# Fitting a nanobody to a polar patch of helices and loops

A polar protein surface poses a difficult trade. Its hydroxyls and charged groups already hydrogen-bond with water, so a binder must replace the partners it displaces while covering what nonpolar area it can find. Here that surface belongs to a type II secretion system protein from Verrucomicrobiales, and the binder is a 114-residue nanobody. All structures and binding effects below are computational predictions, with no experiments behind them.

Target (possibly one domain of the protein): MTLIGMSMFAVSGYREWQRGSEAARVLRMVYNAQRTYLAEHPTESVSSLTATKVIPYLSDNSSVMPTAIAIDGSDLTVKVSVSPPVLVDDDGNDYDPSGDTDDGLWDVGG

Starting nanobody: QVQLQESGGGLVQAGGSLRLSCAASGSISSNDAMGWYRQAPGKQREFVAISQGSSAKYAGSVKGRFTISRDNAKNTVYLQMNSLEPEDTAVYYCNVSKGDRDYWGQGTQVTVSA

Backbone model:
């Protein structure tokens, strides 16, 4: 009973950790692109950033803005007008299921 | 408000060239970004080229074949497309990024036949 319950919690926690870690990797790439853009355009603030301005600076040379996956499998988009960038759901609400904004799960980390 | 008018699209054989133009209405400074995106059927709109200040950047798939230029006095951006390939077939959209706003044209069709 207890060992089975621990195994189910460990598997669930690992899957959440994997999805949160991959989301963080996406956010770090976008964060680096934001910083490169702003270094080249020192009179602009982060609040003026858009996906079209950031895409040319992605280190993976993607021609589209990357997305991430929520715990429930739904797509998340990157909000680039704040720094560090954050993930948002279809309603535009910030998505951070861990609740800790600097743990490197669904956020850029500390 | 910014309004954009693309022109110069058409049908061309592989290896050929086209020059796209996009004239913007309204107040555009040299520090506002002007560029080109494209969308093929069944695909996402993808970055092609952007001009901002003295900088020009290109998607890897078009670098060396396409050249972006602009005439700030006419608020016009150009895309010279050389060595066209069938995979360049798409609707090409002009984009202006001014402040936190993106403006888009209606698009011009480019078709490259084998």
């Amino acid at each position: 009973m207890t060992l089975i319950g621990m195994s189910m919690f460990a598997v669930s926690g690992y899957r959440e950790w994997q999805r949160g870690s991959e989301a963080a990797r996406v956010l770090r790439m976008v964060y680096n692109a934001q910083r490169t853009y702003l270094a080249e355009h020192p009179t602009e603030s982060v609040s003026s950033l858009t996906a079209t301005k950031v895409i040319p600076y992605l280190s993976d040379n993607s021609s589209v803005m990357p997305t991430a996956i929520a715990i429930d499998g739904s797509d998340l988009t990157v909000k680039v007008s704040v720094s560090p960038p954050v993930l948002v759901d279809d309603d535009g609400n910030d998505y951070d299921p861990s609740g800790d904004t600097d743990d490197g799960l669904w956020d850029v980390g500390g | 408000q910014v309004q954009l008018q693309e022109s110069g699209g058409g049908l061309v054989q592989a290896g050929g060239s086209l020059r796209l133009s996009c004239a913007a209405s309204g107040s555009i400074s040299s520090n506002d970004a002007m560029g080109w995106y494209r969308q093929a059927p069944g695909k996402q709109r993808e970055f092609v080229a952007i001009s901002q200040g003295s900088s020009a950047k290109y998607a890897g798939s078009v670098k060396g074949r396409f050249t972006i230029s602009r005439d700030n006095a006419k608020n016009t951006v150009y895309l010279q497309m050389n060595s066209l390939e069938p995979e360049d077939t798409a609707v090409y959209y002009c984009n202006v990024s001014k402040g936190d706003r993106d403006y888009w044209g209606q698009g011009t069709q480019v078709t490259v036949s084998a």

Numbering runs sequentially along each chain rather than following an antibody scheme. Mutations are always in the nanobody, which initially meets the target with its CDR2 and CDR3 loops and part of its framework. Each mutant is compared with the parent, the best design so far.

## 1. I50P/N95D

Computed binding drops sharply with I50P/N95D. In the parent, I50 in CDR2 rests on target P56, and N95 in CDR3 on target T52. The mutant has no reliable docking position. Proline could distort the strand, and aspartate could bury a charge, but their effects cannot be separated.

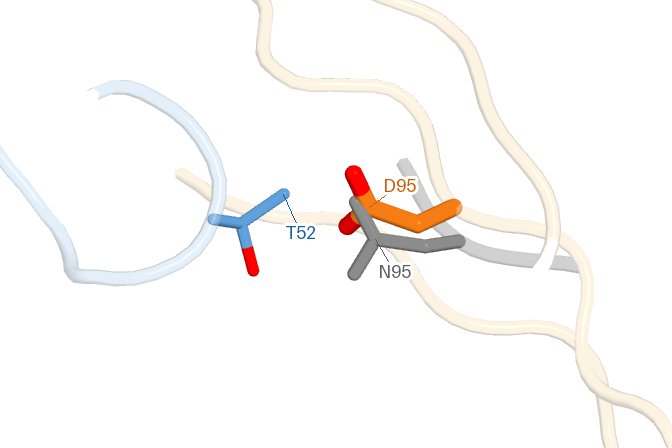
N95D beside target T52, with the old side chain gray, the new one orange and target residues blue. In every panel, a dashed line is a polar contact in that particular model; some don't hold up in repeat predictions, and the text doesn't count them.

## 2. S97P/G99K

S97P/G99K, both in CDR3, is predicted to strengthen binding. Proline gives up serine's hydrogen bond to target T52 but stays against target K53. Position 99 trades a backbone bond to K53 for a lysine that hydrogen-bonds to the target's T43 backbone and lies along its E44.

Elsewhere, nanobody E46, G60 and K98 gain bonds to target S63, N61 and K53, respectively, while nanobody Q52 lets go of target Y37 and E44. A stiffer loop and a positive charge near glutamate could both help. This becomes the parent.

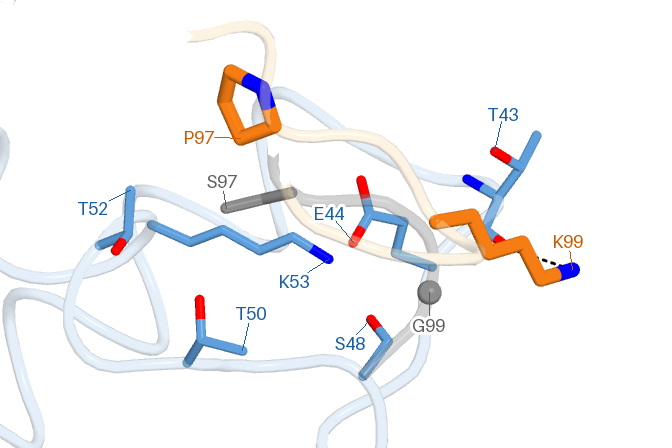
S97P and G99K with target T43, E44, S48, T50, T52 and K53.

## 3. K57M

K57M in CDR2 sends computed binding far down. The lysine lies against target P56 and Y57, and with methionine the complex has no dependable arrangement. Methionine is similarly long and flexible, so the charged tip may matter, although those packing contacts do not show why.

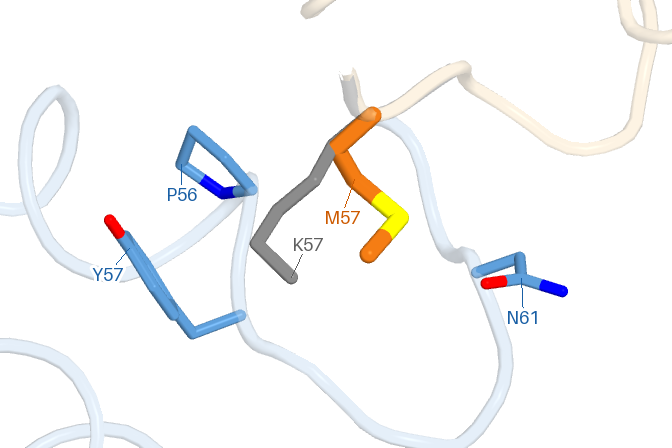
K57M, overlaid on the parent's pose, with target P56, Y57 and N61.

## 4. Y58N/A59S

The CDR2 pair Y58N/A59S is predicted to weaken binding. Position 58 only grazes target N61 before and after, and serine touches target S63 as alanine does. The visible change is next door, where nanobody K57 leaves target Y57 and hydrogen-bonds to the backbone of target P56 and L58.

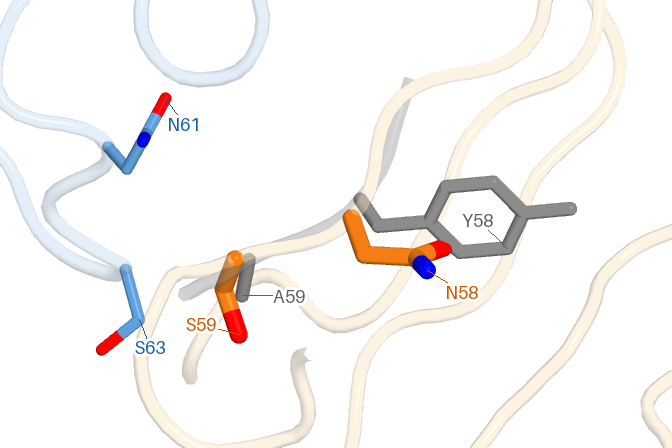
Y58N and A59S near target N61 and S63.

## 5. Y58N

With Y58N alone, computed binding also goes down. The slight contact with target N61 persists and nanobody K57 shifts in the same way, so neither the shift nor the loss requires A59S. In this parent, the tyrosine may help indirectly by positioning its neighbor.

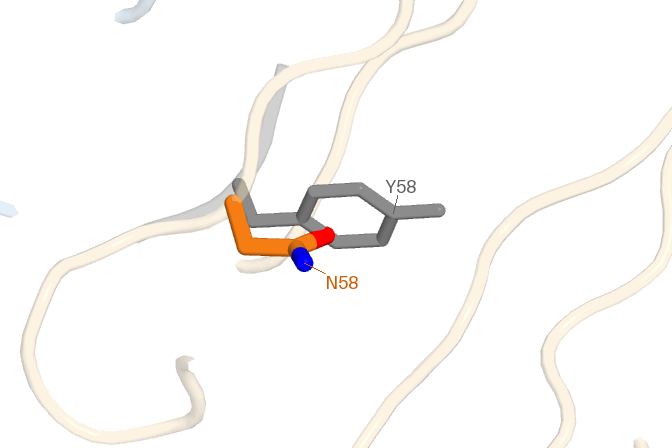
Y58N, with no target residue close enough to be drawn.

## 6. Q52W/K99T

A large predicted loss of binding follows Q52W/K99T. The parent's Q52 in CDR2 hydrogen-bonds to target H41 and Y57, while its K99 reaches target T43 and E44. No convincing complex remains. Tryptophan may be too bulky and threonine too short, and either could be responsible.

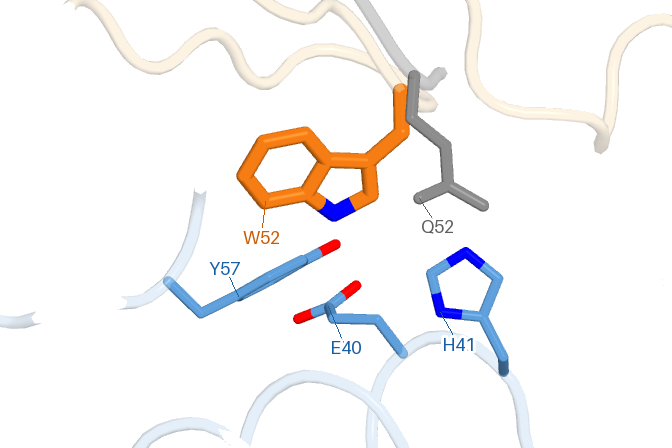
Q52W with target E40, H41 and Y57.

## 7. I50R/N95K

I50R/N95K is predicted to weaken binding severely, leaving no trustworthy placement on the target. I50 normally covers target P56, and N95 now only brushes target T52. Two long, positive side chains probably suit these uncharged partners poorly, especially with target K53 nearby.

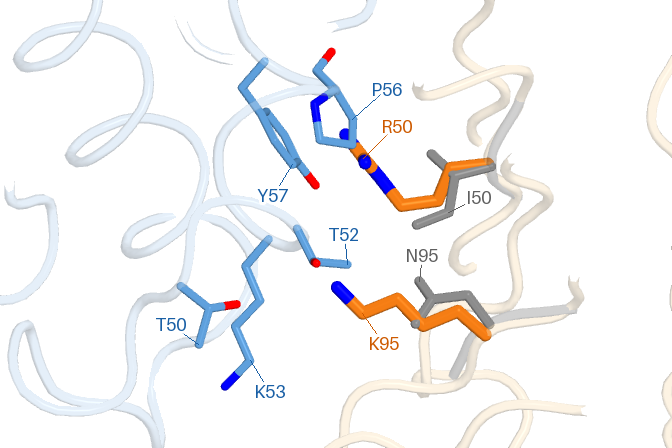
I50R and N95K, overlaid on the parent's pose, with target T50, T52, K53, P56 and Y57.

## 8. D102N

Computed binding plunges with D102N in CDR3. The aspartate hydrogen-bonds to target T50 and sits against T52, whereas the asparagine version finds no reliable pose. The two side chains are nearly the same shape, which points to the charge: a carboxylate is a stronger hydrogen-bond acceptor than an amide.

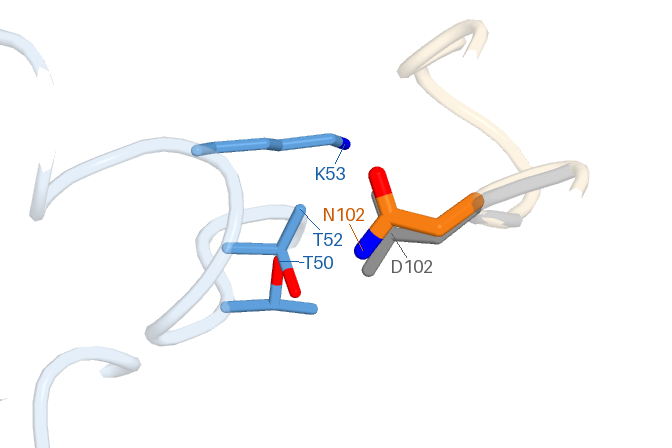
D102N, overlaid on the parent's pose, with target T50, T52 and K53.

## 9. A33N

A33N in CDR1 raises computed binding. Alanine has no consistent contact, but asparagine hydrogen-bonds to both target H41 and Y57. Its short amide, able to donate and accept, seems well matched to these polar rings. Nanobody I50 also gains contact with target Y57, while Q52 releases target H41 and K57 releases target P56. A33N is carried forward.

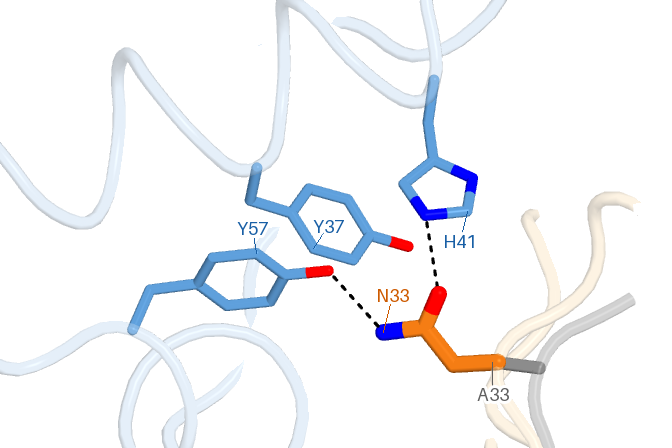
A33N with target Y37, H41 and Y57.

## 10. N95L

N95L leaves computed binding about the same. Leucine settles against target T52, which asparagine hardly reaches. Nanobody K57 regains target P56, but I50 loses target Y57, so the changes may cancel. The parent keeps N95.

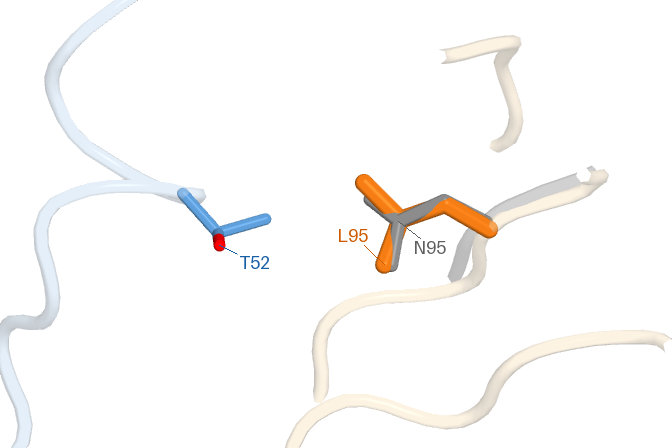
N95L beside target T52.

## 11. D102N

On the parent that now includes A33N, D102N is again predicted to weaken binding greatly. Without the aspartate that bonds to target T50 and touches T52, the pose becomes uncertain. The added CDR1 bonds apparently cannot compensate.

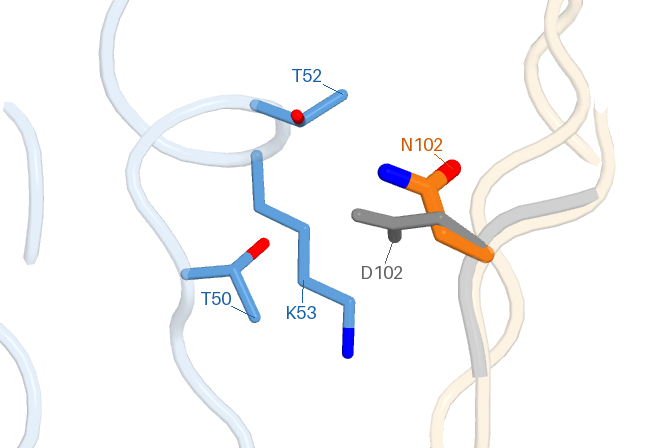
D102N, overlaid on the current parent's pose, with target T50, T52 and K53.

## 12. Q52H/N95L

Computed binding goes up with Q52H/N95L. Glutamine by now merely rests on target E40; histidine keeps that contact and adds a hydrogen bond, plausibly from a ring NH to the carboxylate. L95 again meets target T52, and I50 again loses target Y57. Since N95L alone is neutral on this parent, histidine probably supplies the gain, though it may need the leucine. Both enter the parent.

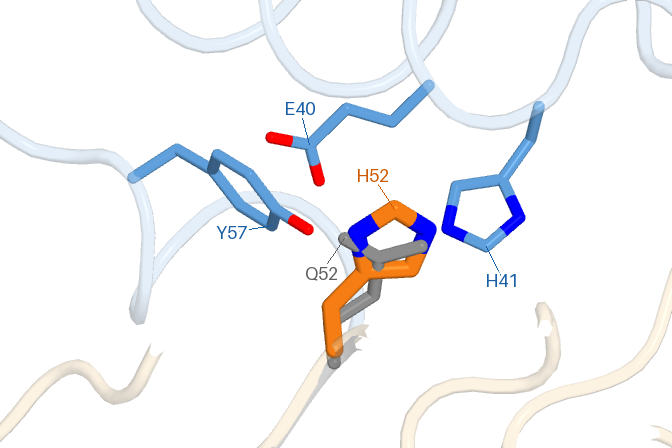
Q52H with target E40, H41 and Y57.

## 13. A59V/K99F

A59V/K99F lowers computed binding steeply. Valine keeps alanine's contact with target S63. Phenylalanine still lies on target E44, but it cannot make lysine's bond to the target's T43 backbone or offer a complementary charge. That makes K99F the likelier cause, without clearing valine.

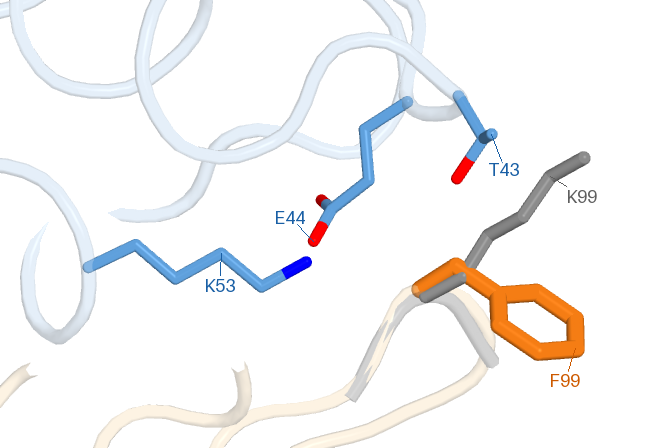
K99F with target T43, E44 and K53.

## 14. N31R/N33Y

Changing CDR1 with N31R/N33Y is predicted to weaken binding greatly. The parent's N31 hydrogen-bonds to the backbone of target E40, while arginine finds no lasting partner. Tyrosine exchanges N33's bonds to target H41 and Y57 for contact with P56. Nanobody D102 gains a bond to target T52, which apparently falls short of replacing the lost network.

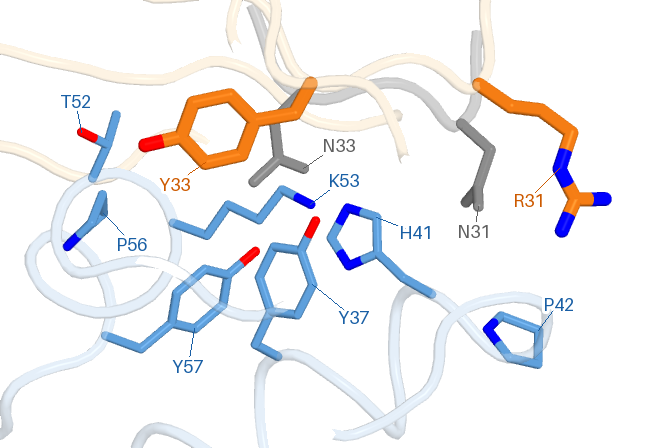
N31R and N33Y with target Y37, H41, P42, T52, K53, P56 and Y57.

## 15. Y58N/A59P

Y58N/A59P makes little difference to computed binding, and the parent stays. Position 58 still skims target N61, and proline touches target S63. This time nanobody K57 does not shift. Proline or the newer parent may offset the earlier cost of Y58N.

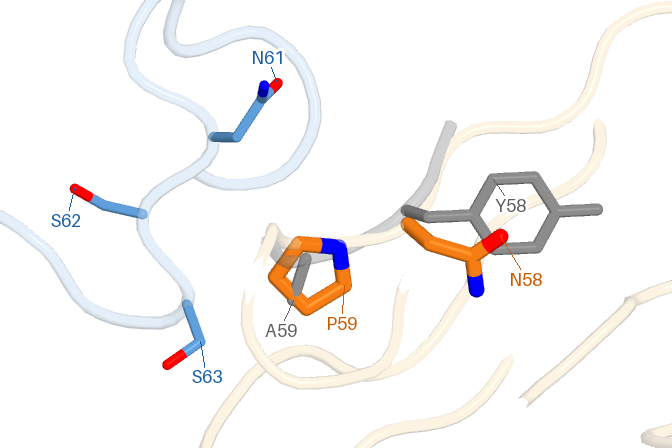
Y58N and A59P with target N61, S62 and S63.

## 16. A59L/D102K

For A59L/D102K, computed binding falls a long way and no credible pose emerges. Leucine enlarges the residue facing target S63, while lysine reverses the charge beside target T50 and T52. Given the D102N results, losing aspartate could explain this by itself.

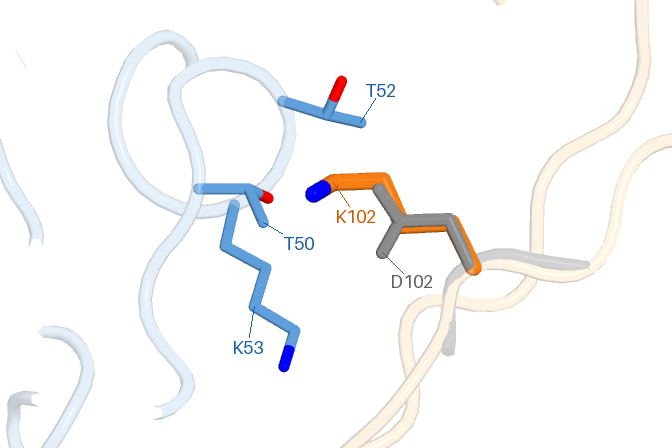
D102K, overlaid on the parent's pose, with target T50, T52 and K53.

## 17. N33F/P97S

N33F/P97S is predicted to weaken binding by a wide margin. Phenylalanine touches target K53, P56 and Y57 but cannot make asparagine's hydrogen bonds, and serine largely loses proline's contact with target K53. Nanobody N31 and H52 also lose their bonds to target E40. The ring may displace its neighbors, though the CDR3 change could contribute too.

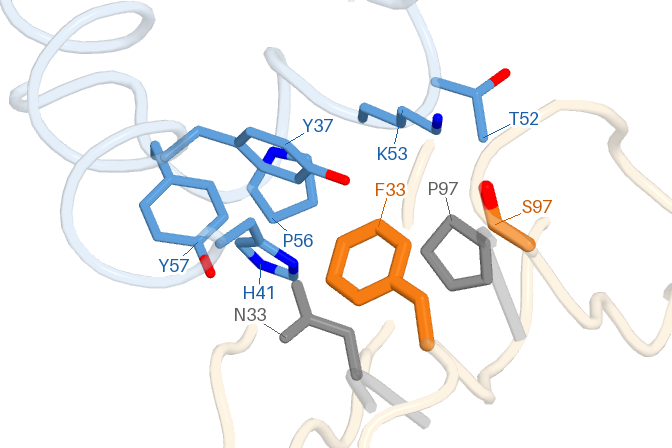
N33F and P97S with target Y37, H41, T52, K53, P56 and Y57.

## 18. H52W

H52W brings computed binding down sharply. Tryptophan keeps the bond to target E40 and adds contact with target Y57. However, nanobody N31 loses its bond to the target's E40 backbone, and N33 its bond to target Y57. Despite small gains at nanobody K57 and D102, the larger ring seems to cost more by disturbing CDR1.

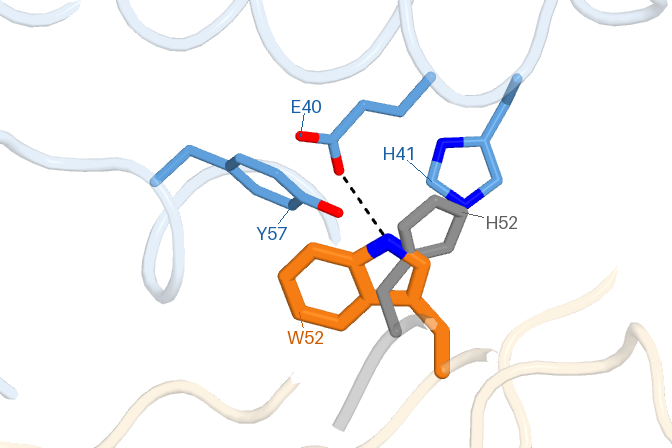
H52W with target E40, H41 and Y57.

## 19. I50A/A59Q

Computed binding holds roughly steady with I50A/A59Q. Alanine still reaches target P56, and glutamine target S63. Nanobody K57 regains target P56, while L95 and D102 lose packing on target T52 and D102 hydrogen-bonds to it instead. Isoleucine's bulk appears dispensable in this pairing, but the parent is retained.

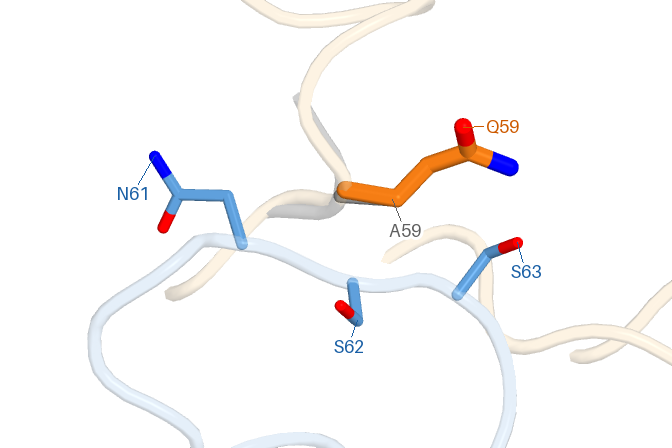
A59Q with target N61, S62 and S63.

## What this target wants

The best design is mutant 12, which carries A33N/Q52H/N95L/S97P/G99K. It has a confidently modelled interface and is predicted to bind much more strongly than the start.

Final nanobody: QVQLQESGGGLVQAGGSLRLSCAASGSISSNDNMGWYRQAPGKQREFVAISHGSSAKYAGSVKGRFTISRDNAKNTVYLQMNSLEPEDTAVYYCLVPKKDRDYWGQGTQVTVSA

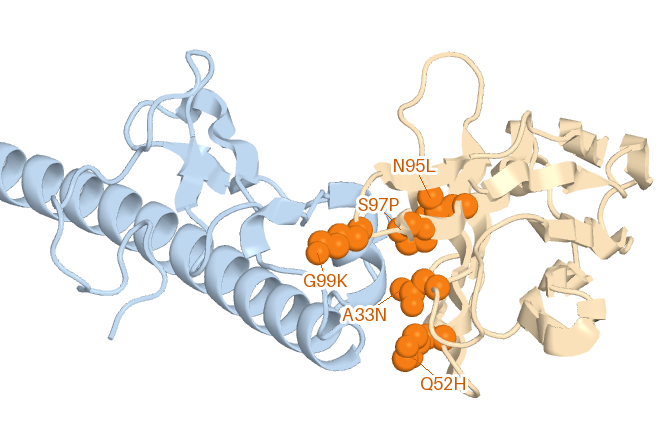
The final complex, with the target pale blue, the nanobody pale orange and side chains that differ from the start as orange spheres.

The predictions favor compact hydrogen-bonding residues facing target E40, H41 and Y57, supplied by nanobody N31, N33 and H52. They also favor keeping two charges: nanobody D102 at target T50, and K57 against target Y57. In CDR3, P97 on target K53 and K99 reaching target T43 and E44 help as a pair.

The framework provides a base that no mutant tests. Nanobody Y37 and W104 sit on target T52, F47 covers target I55, P56 and S63, and Q44, E46 and G60 meet the target's N61–V64 loop.

There is some latitude at nanobody positions 50, 59 and 95, where the tolerated side chains are all uncharged. The predictions argue against tryptophan at 52 and against neutralizing D102 or K57. Less firmly, because those mutations come in pairs, they discourage aromatics at 33 and 99 and charges at 50 and 95. On this surface, extra bulk is a poor trade when it costs the surrounding hydrogen bonds.